Side-chain replacements in a nanobody modelled against a bacterial CdiI immunity protein domain

Target (CdiI immunity protein domain-containing protein, possibly a single domain of it): MINSFESNFPQMYQFLGAWFSDLDYEDLTYKEVVKNYKKAAKSQEIDLLKLEFKEILTKKTIDYKYISHLSNIYFEDETDLLKWLNEIFVYLEKE

Starting nanobody (VHH, numbered sequentially along the chain): DVQLQASGGGSVQAGGSLRLSCVASQNLSEGALLGWYRQVPGSQRERVALITEEKIKYAGSVEGRFTISRDNAKNSIYLQMNNLKPEDSAVYYCRAATSPGYWGQGTQVTVSS

In silico complex, binder last:
């Protein structure tokens, strides 16, 4: 069985692929997207997503090109992606 | 888990109107990101309209002619399309943020000159 991002990080896969991939920044800000996600998702799903964020940010085992494709957001490099993920995680925890 | 089914397409002459409907299988949350998209064969899907609790947005090509609306009592969103043009001909899809890549069935709109 080949491991995939979806298998290892199912909540992150759903979050990035479903909530960001069809939008651009001028439609909704990323803060607004997270606000809407938190209203729509079950509390258990939000908690699991937060755990996946923590693991990804700690281990840094993430391919920025893959995440760019999944989310439809351009990331220039890994540093750019990690900065964005930290910003989103702040919104997820505080919103 | 929420399934969305688009309907209401058909053929109409240029200048005409159509109203598309999209019915959800479950109650739509207030936080839902809901949209209408269209696709011509061989092209990428284009987002035509977006509705959230706080905002409504349209593609520039349809602004002023199309209106998206939401009826929570019927678990539905709608797209009222007025002053239709041949370039509006496409398969139209509705979507909620539920799963990456899931689009469901679309409804064909054909506008003749």
């Amino acid at each position: 069985m080949i491991n995939s991002f979806e298998s290892n990080f199912p909540q992150m896969y759903q979050f990035l692929g479903a909530w960001f991939s069809d939008l651009d920044y001028e439609d909704l800000t990323y803060k607004e997207v997270v606000k809407n996600y938190k209203k729509a998702a079950k509390s258990q799903e939000i908690d699991l997503l937060k755990l996946e964020f923590k693991e990804i940010l700690t281990k840094k085992t993430i391919d920025y090109k893959y995440i760019s494709h999944l989310s439809n957001i351009y990331f220039e490099d890994e540093t750019d992606l990690l900065k964005w993920l930290n910003e989103i995680f702040v919104y997820l925890e505080k919103e | 888990d929420v399934q969305l089914q688009a309907s209401g397409g058909g053929s109409v002459q240029a200048g005409g109107s159509l109203r598309l409907s999209c019915v959800a299988s479950q109650n739509l949350s207030e936080g839902a990101l809901l949209g209408w998209y269209r696709q011509v064969p061989g092209s990428q899907r284009e987002r035509v309209a977006l509705i959230t609790e706080e905002k409504i947005k349209y593609a520039g090509s349809v602004e002023g002619r199309f209106t998206i609306s939401r009826d929570n009592a019927k678990n539905s969103i709608y797209l009222q399309m007025n002053n239709l043009k041949p370039e509006d001909s496409a398969v139209y899809y509705c979507r909620a943020a539920t799963s990456p890549g899931y689009w469901g069935q679309g409804t064909q709109v054909t506008v003749s000159s």

The site combined a largely hydrophobic helical patch around target A18 and W19, an acidic loop running from D22 through L23, E26 and D27 to L28, and a helix bearing E32, K35, N36, K39 and A40. The nanobody's CDR3 lay against the first patch, CDR2 followed the loop toward the second helix, and CDR1 reached target W19 and A40. Nothing described here was made or assayed; all structures and binding effects were computed. Each mutant was compared with the parent, meaning the best design up to that point, and all replacements were in the binder.

R95K altered a CDR3 arginine that lay against target D22 and formed a salt bridge with it. Computed binding went down, and the mutant could not be placed reliably on the target. Lysine kept the charge, so the reach and broad hydrogen-bonding surface of the guanidinium group may have mattered.

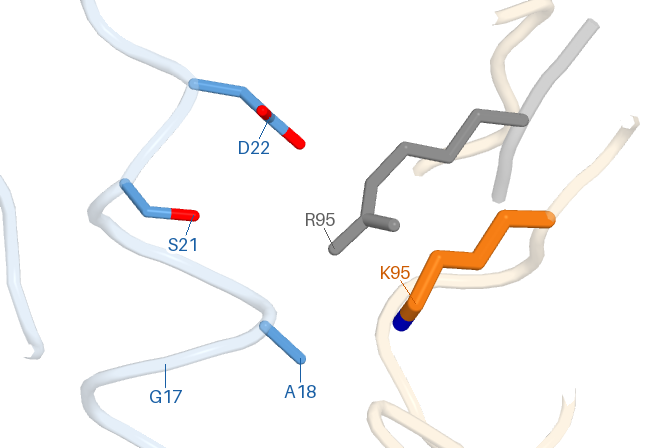
R95K near target S21 and D22, with the old side chain in gray, the new one in orange and target residues in blue. These views use one predicted model apiece and draw its polar contacts as dashes; the text follows the consensus of the predictions, so the two can differ.

In CDR2, T52N replaced a threonine resting against target L28. The calculation disfavored it and gave no dependable binding geometry. The more polar amide was perhaps a poor neighbor for leucine.

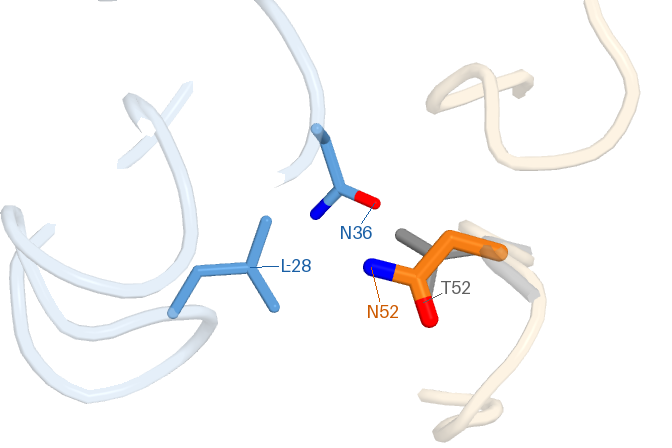
T52N overlaid on the parent's pose, with target L28 and N36.

S29M lengthened a CDR1 residue that contacted target A40. Predicted affinity was lower, and the arrangement of the complex became uncertain. A long, flexible side chain may have been hard to accommodate so close to the helix.

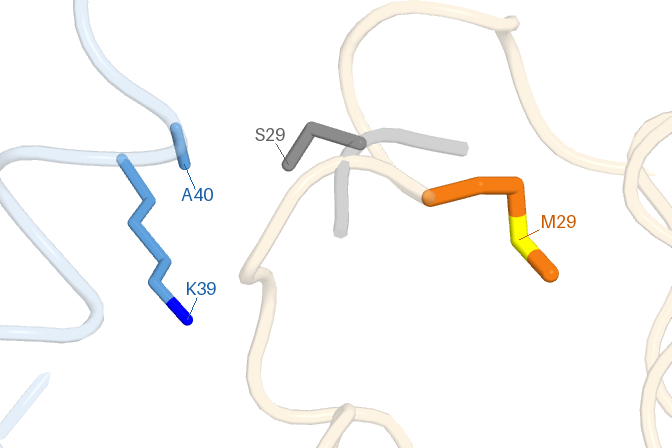
S29M beside target K39 and A40.

G31F added an aromatic ring at a CDR1 glycine that only grazed target W19, N36, K39 and A40. The mutant scored below the parent and had no well-defined placement. The glycine possibly left too little room for a ring.

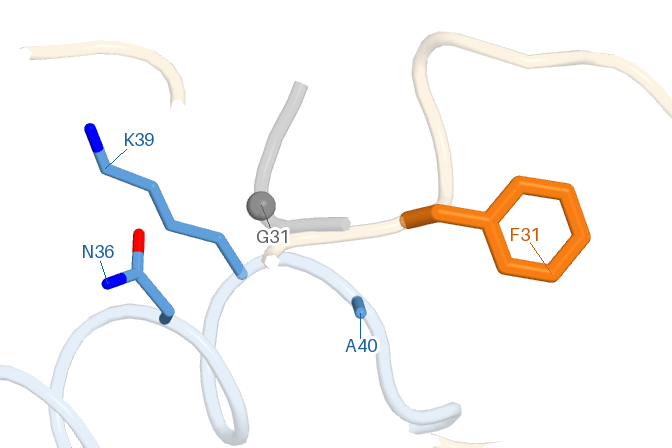
G31F overlaid on the parent's pose, with target N36, K39 and A40.

G31D put a carboxylate at the same lightly contacting position, near target K39. It was a poorer predicted binder, again without a trustworthy model of the complex. Two such different replacements both losing ground suggested that the loop needed the small size or backbone freedom of glycine.

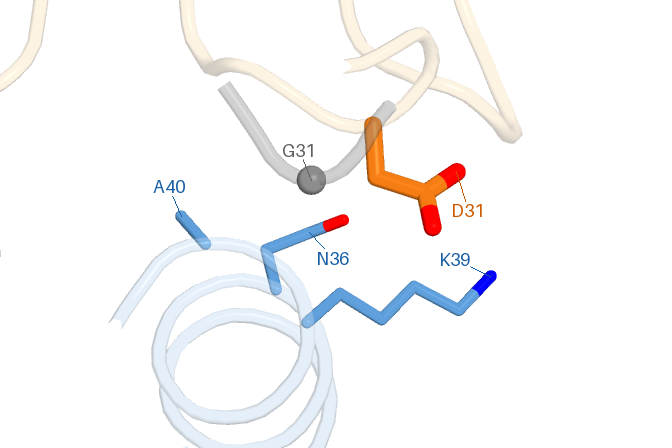
G31D overlaid on the parent's pose, with target N36, K39 and A40.

E54A+T98S changed two loops. In CDR2, E54 formed a salt bridge with target K35 but also sat near the like-charged target E32; in CDR3, T98 made a backbone hydrogen bond to target Q14. Computed binding fell, and no reliable pose emerged. Alanine removed both the attraction and the repulsion, while serine lacked threonine's methyl group, and their effects could not be separated.

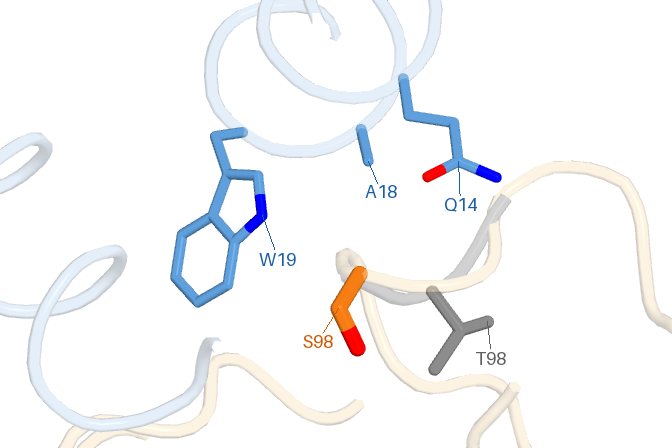
T98S with target Q14, A18 and W19.

S29D introduced a negative charge at the serine touching target A40. This mutant was disfavored, with its position on the target unresolved. Although target K39 was nearby, a carboxylate was probably ill suited to the nonpolar alanine contact.

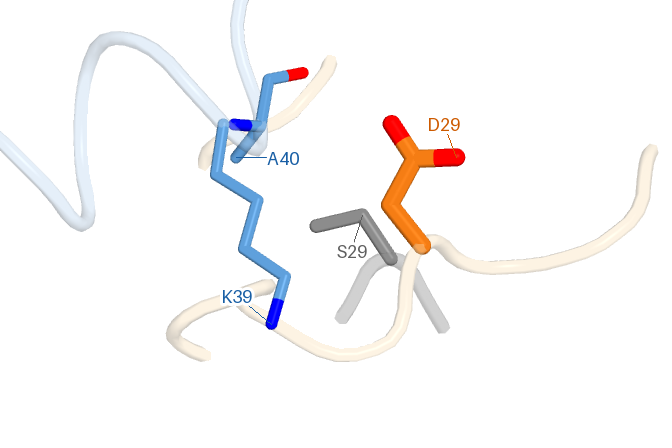
S29D beside target K39 and A40.

A97V enlarged a CDR3 alanine that lay against target W19. Computed binding went up sharply, and the mutant became the parent. Valine contacted both A18 and W19 of the target, apparently filling the hydrophobic patch more completely. The interface also rearranged: binder S99 gained a backbone hydrogen bond to target W19 and a hydrogen bond to target E45, and binder K55 bonded to the backbone of target D27. Binder P100 drew away from target Y13, Q14 and G17.

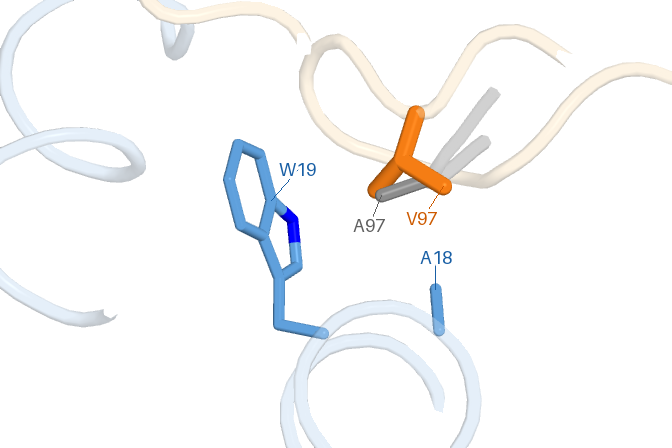
A97V with target A18 and W19.

E54S+T98F replaced two residues that now made only glancing contacts, E54 with target N36 and T98 with target W19, A40 and A41. Predicted affinity was essentially unchanged, and the parent was kept. Serine made no lasting contact, and phenylalanine engaged the target no more than threonine had. Binder E53 settled against target K39, while binder K57 lost its packing with target D27. Both replaced positions seemed peripheral in this pose.

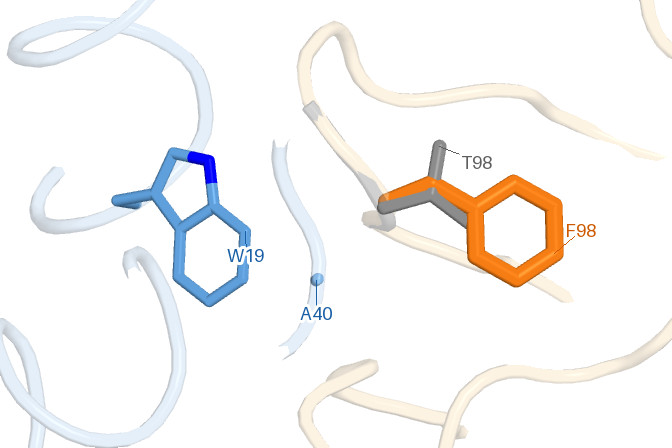
T98F with target W19 and A40.

T52V exchanged a hydroxyl for a methyl group at a threonine that by now just brushed target L28. It scored below the parent. Valine nevertheless packed against target L28 and N36, and binder P100 regained target Q14, although binder L33 lost target N36. The contacts did not clearly explain the decline, but threonine had outscored both a more polar and a less polar residue.

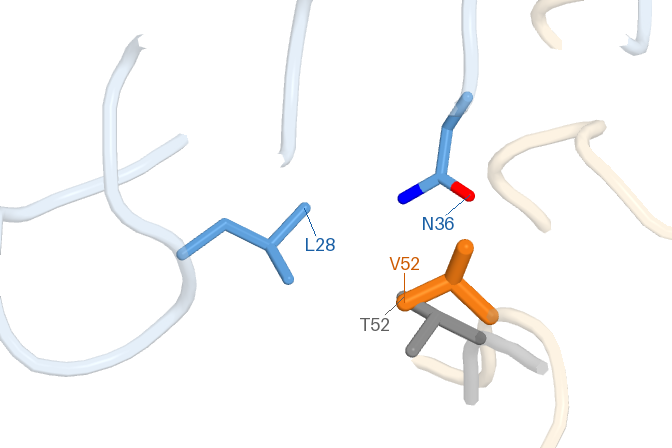
T52V with target L28 and N36.

K57R+T98I combined replacements in CDR2 and CDR3. K57 lay against target D27 and hydrogen-bonded to the backbone of target E26, while T98 remained at the fringe of target W19, A40 and A41. Predicted affinity was higher, and both replacements were carried forward. Arginine kept the backbone bond, lay along E26 and formed salt bridges with E26 and D27; isoleucine stayed peripheral. Binder K55 gave up its salt bridge to target E32 and bonded to the target E26 backbone, while binder L33 and E54 gained contact with target L23 and L28, respectively. Better pairing with the acidic loop was a plausible cause, although neither replacement was tested alone.

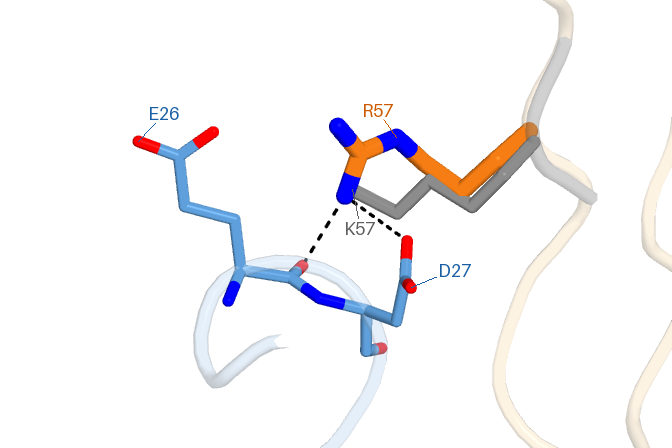
K57R with target E26 and D27.

R57I placed a branched hydrocarbon where arginine paired with target E26 and D27. Computed binding went down. Isoleucine still touched D27 but could form neither the salt bridges nor the hydrogen bond. Binder L33 and L50 also lost target L23, and a restored salt bridge from binder K55 to target E32 evidently did not compensate. This supported a need for a positive hydrogen-bond donor at position 57.

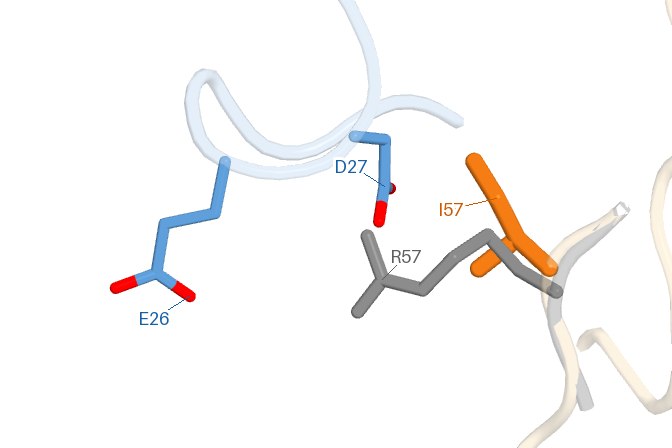
R57I with target E26 and D27.

G101Y replaced a CDR3 glycine in slight contact with target A18. The calculation strongly disfavored the mutant and could not settle on a bound orientation. Tyrosine was probably too bulky for the space beside the helix.

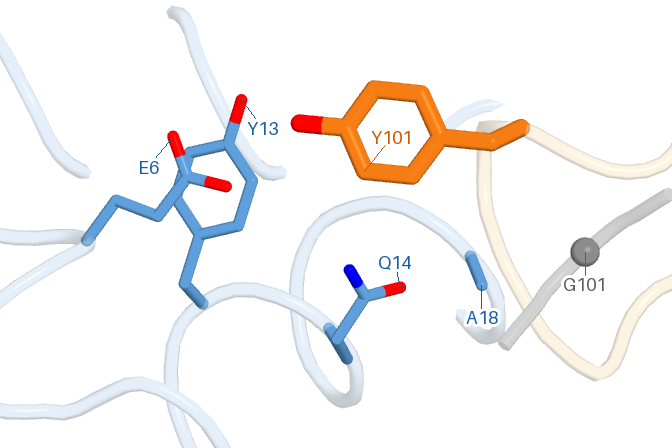
G101Y overlaid on the parent's pose, with target Y13, Q14 and A18.

S99I changed the CDR3 serine that hydrogen-bonded to target E45 and, through a backbone bond, to target W19. Predicted affinity was much lower, and no credible pose was obtained. Isoleucine lacked a hydroxyl to offer the glutamate, and its bulk may also have displaced the loop from W19.

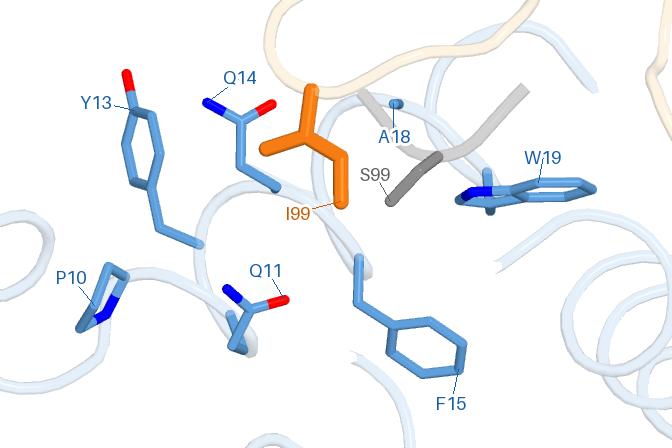
S99I overlaid on the parent's pose, with target Q14, F15, A18 and W19.

S29P replaced the CDR1 serine that touched target A40 and, in this parent, hydrogen-bonded to the backbone of target K39. The mutant was a better predicted binder and became the new parent. Proline retained the A40 contact without the hydrogen bond, so added contacts did not account for the gain. Unlike the methionine and aspartate tried in the starting design, it was both compact and nonpolar, and it may have stiffened the loop in a suitable shape.

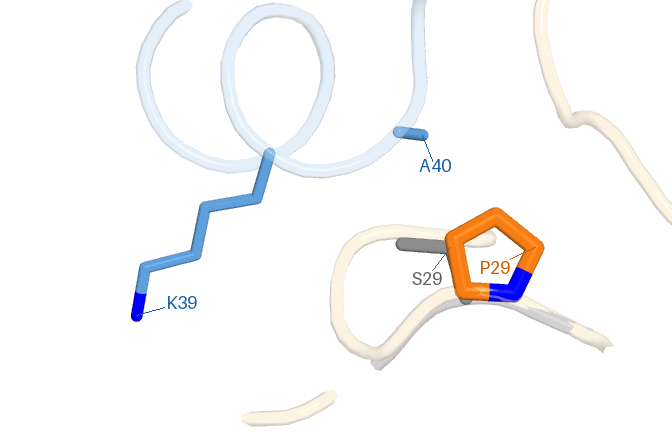
S29P beside target K39 and A40.

G101S added a small polar side chain to the glycine skirting target A18. It scored about level with the parent and was not adopted. Serine touched A18 just as lightly, consistent with a position that had room for a small residue but not for tyrosine.

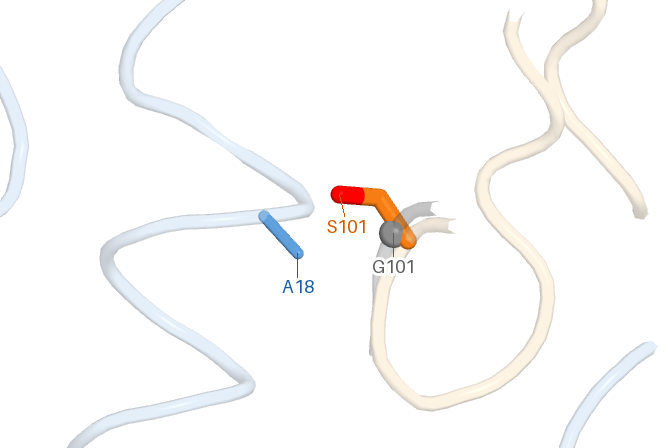
G101S with target A18.

L33W enlarged a CDR1 leucine seated against target W19 and N36. Computed binding dropped steeply, and the complex could no longer be modelled with confidence. Leucine sat near the middle of the site, where an indole ring probably could not fit without pushing the partners apart.

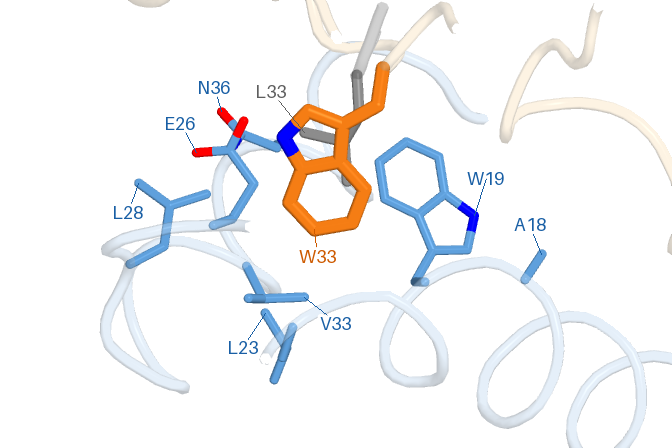
L33W among target W19, L23, L28 and N36.

V97Y put an aromatic residue in place of the valine covering target A18 and W19. The mutant scored far below the parent. Tyrosine made a backbone hydrogen bond to W19, but its packing shifted to target D22 and L23. Other contacts formed, yet hydrogen bonds from binder Y37, E54 and K55 to the target's D22 side chain, N36 and E26 backbone, respectively, were lost. The patch seemed to suit a residue larger than alanine but well short of tyrosine.

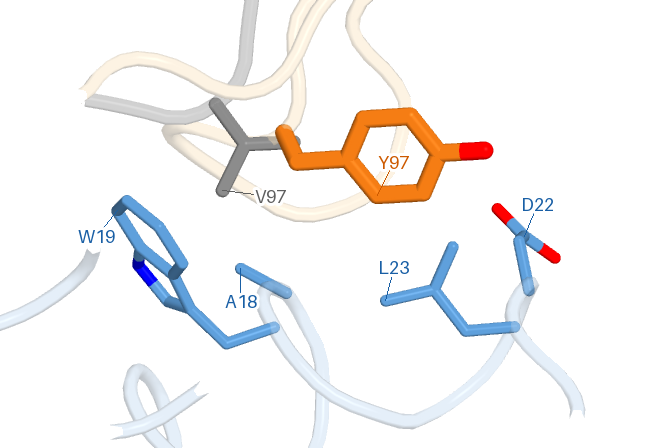
V97Y with target A18, W19, D22 and L23.

R57K+R95P removed two arginines, one engaging target E26 and D27 and the other forming a salt bridge with target D22. The result was a much poorer predicted binder with no dependable pose. Proline abolished the charge at position 95 and may have distorted the base of CDR3, while lysine may have spanned the acidic pair less well. Their shares of the loss were unresolved.

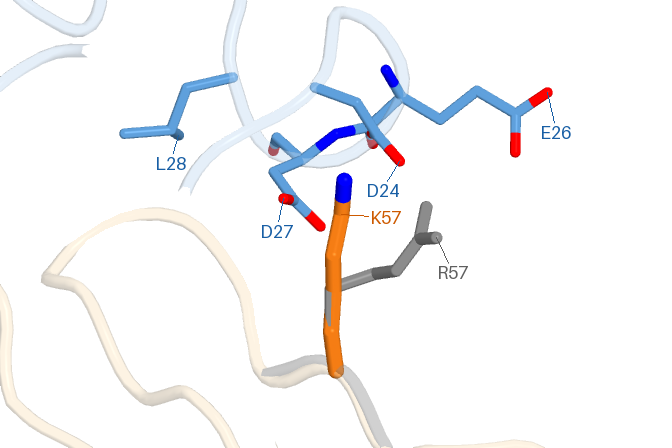
R57K overlaid on the parent's pose, with target E26, D27 and L28.

The best design overall was S29P+K57R+A97V+T98I, which had a confidently modelled interface and far higher predicted affinity than the starting nanobody.

Final sequence: DVQLQASGGGSVQAGGSLRLSCVASQNLPEGALLGWYRQVPGSQRERVALITEEKIRYAGSVEGRFTISRDNAKNSIYLQMNNLKPEDSAVYYCRAVISPGYWGQGTQVTVSS

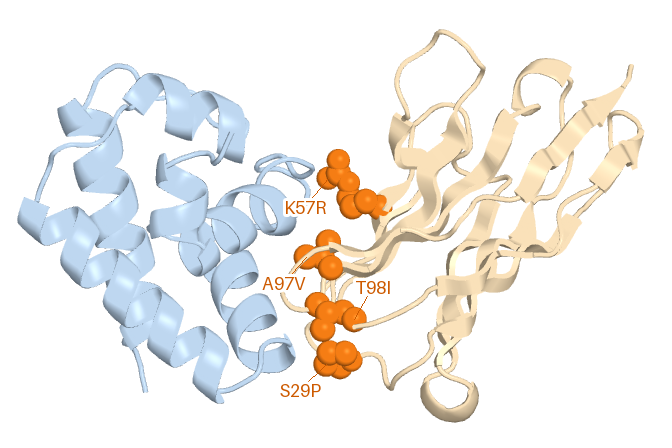
The final complex, with the target in pale blue, the binder in pale orange and side chains differing from the start as orange spheres.

The predictions favored a closely fitted hydrophobic center flanked by polar anchors. At the center, target A18 and W19 suited valine at binder position 97, and target W19 and N36 suited leucine at 33. The acidic loop favored arginines, at 95 for target D22 and at 57 for target E26 and D27, supported in the model by binder Y37, R47, L50 and K55. Serine at 99 supplied hydrogen bonds to target W19 and E45. Along the other helix, proline at 29 was preferred against target A40, and binder E53 paired with target K39. Threonine remained the best residue tried at 52, beside target L28, whereas positions 54 and 98 appeared more permissive.

The calculations argued against aromatic bulk at 31, 33, 97 and 101, against aspartate at 29 or 31, and against methionine at 29. They also disfavored exchanging the polar anchors at 57 and 99 for hydrophobic residues, or replacing R95 even with lysine.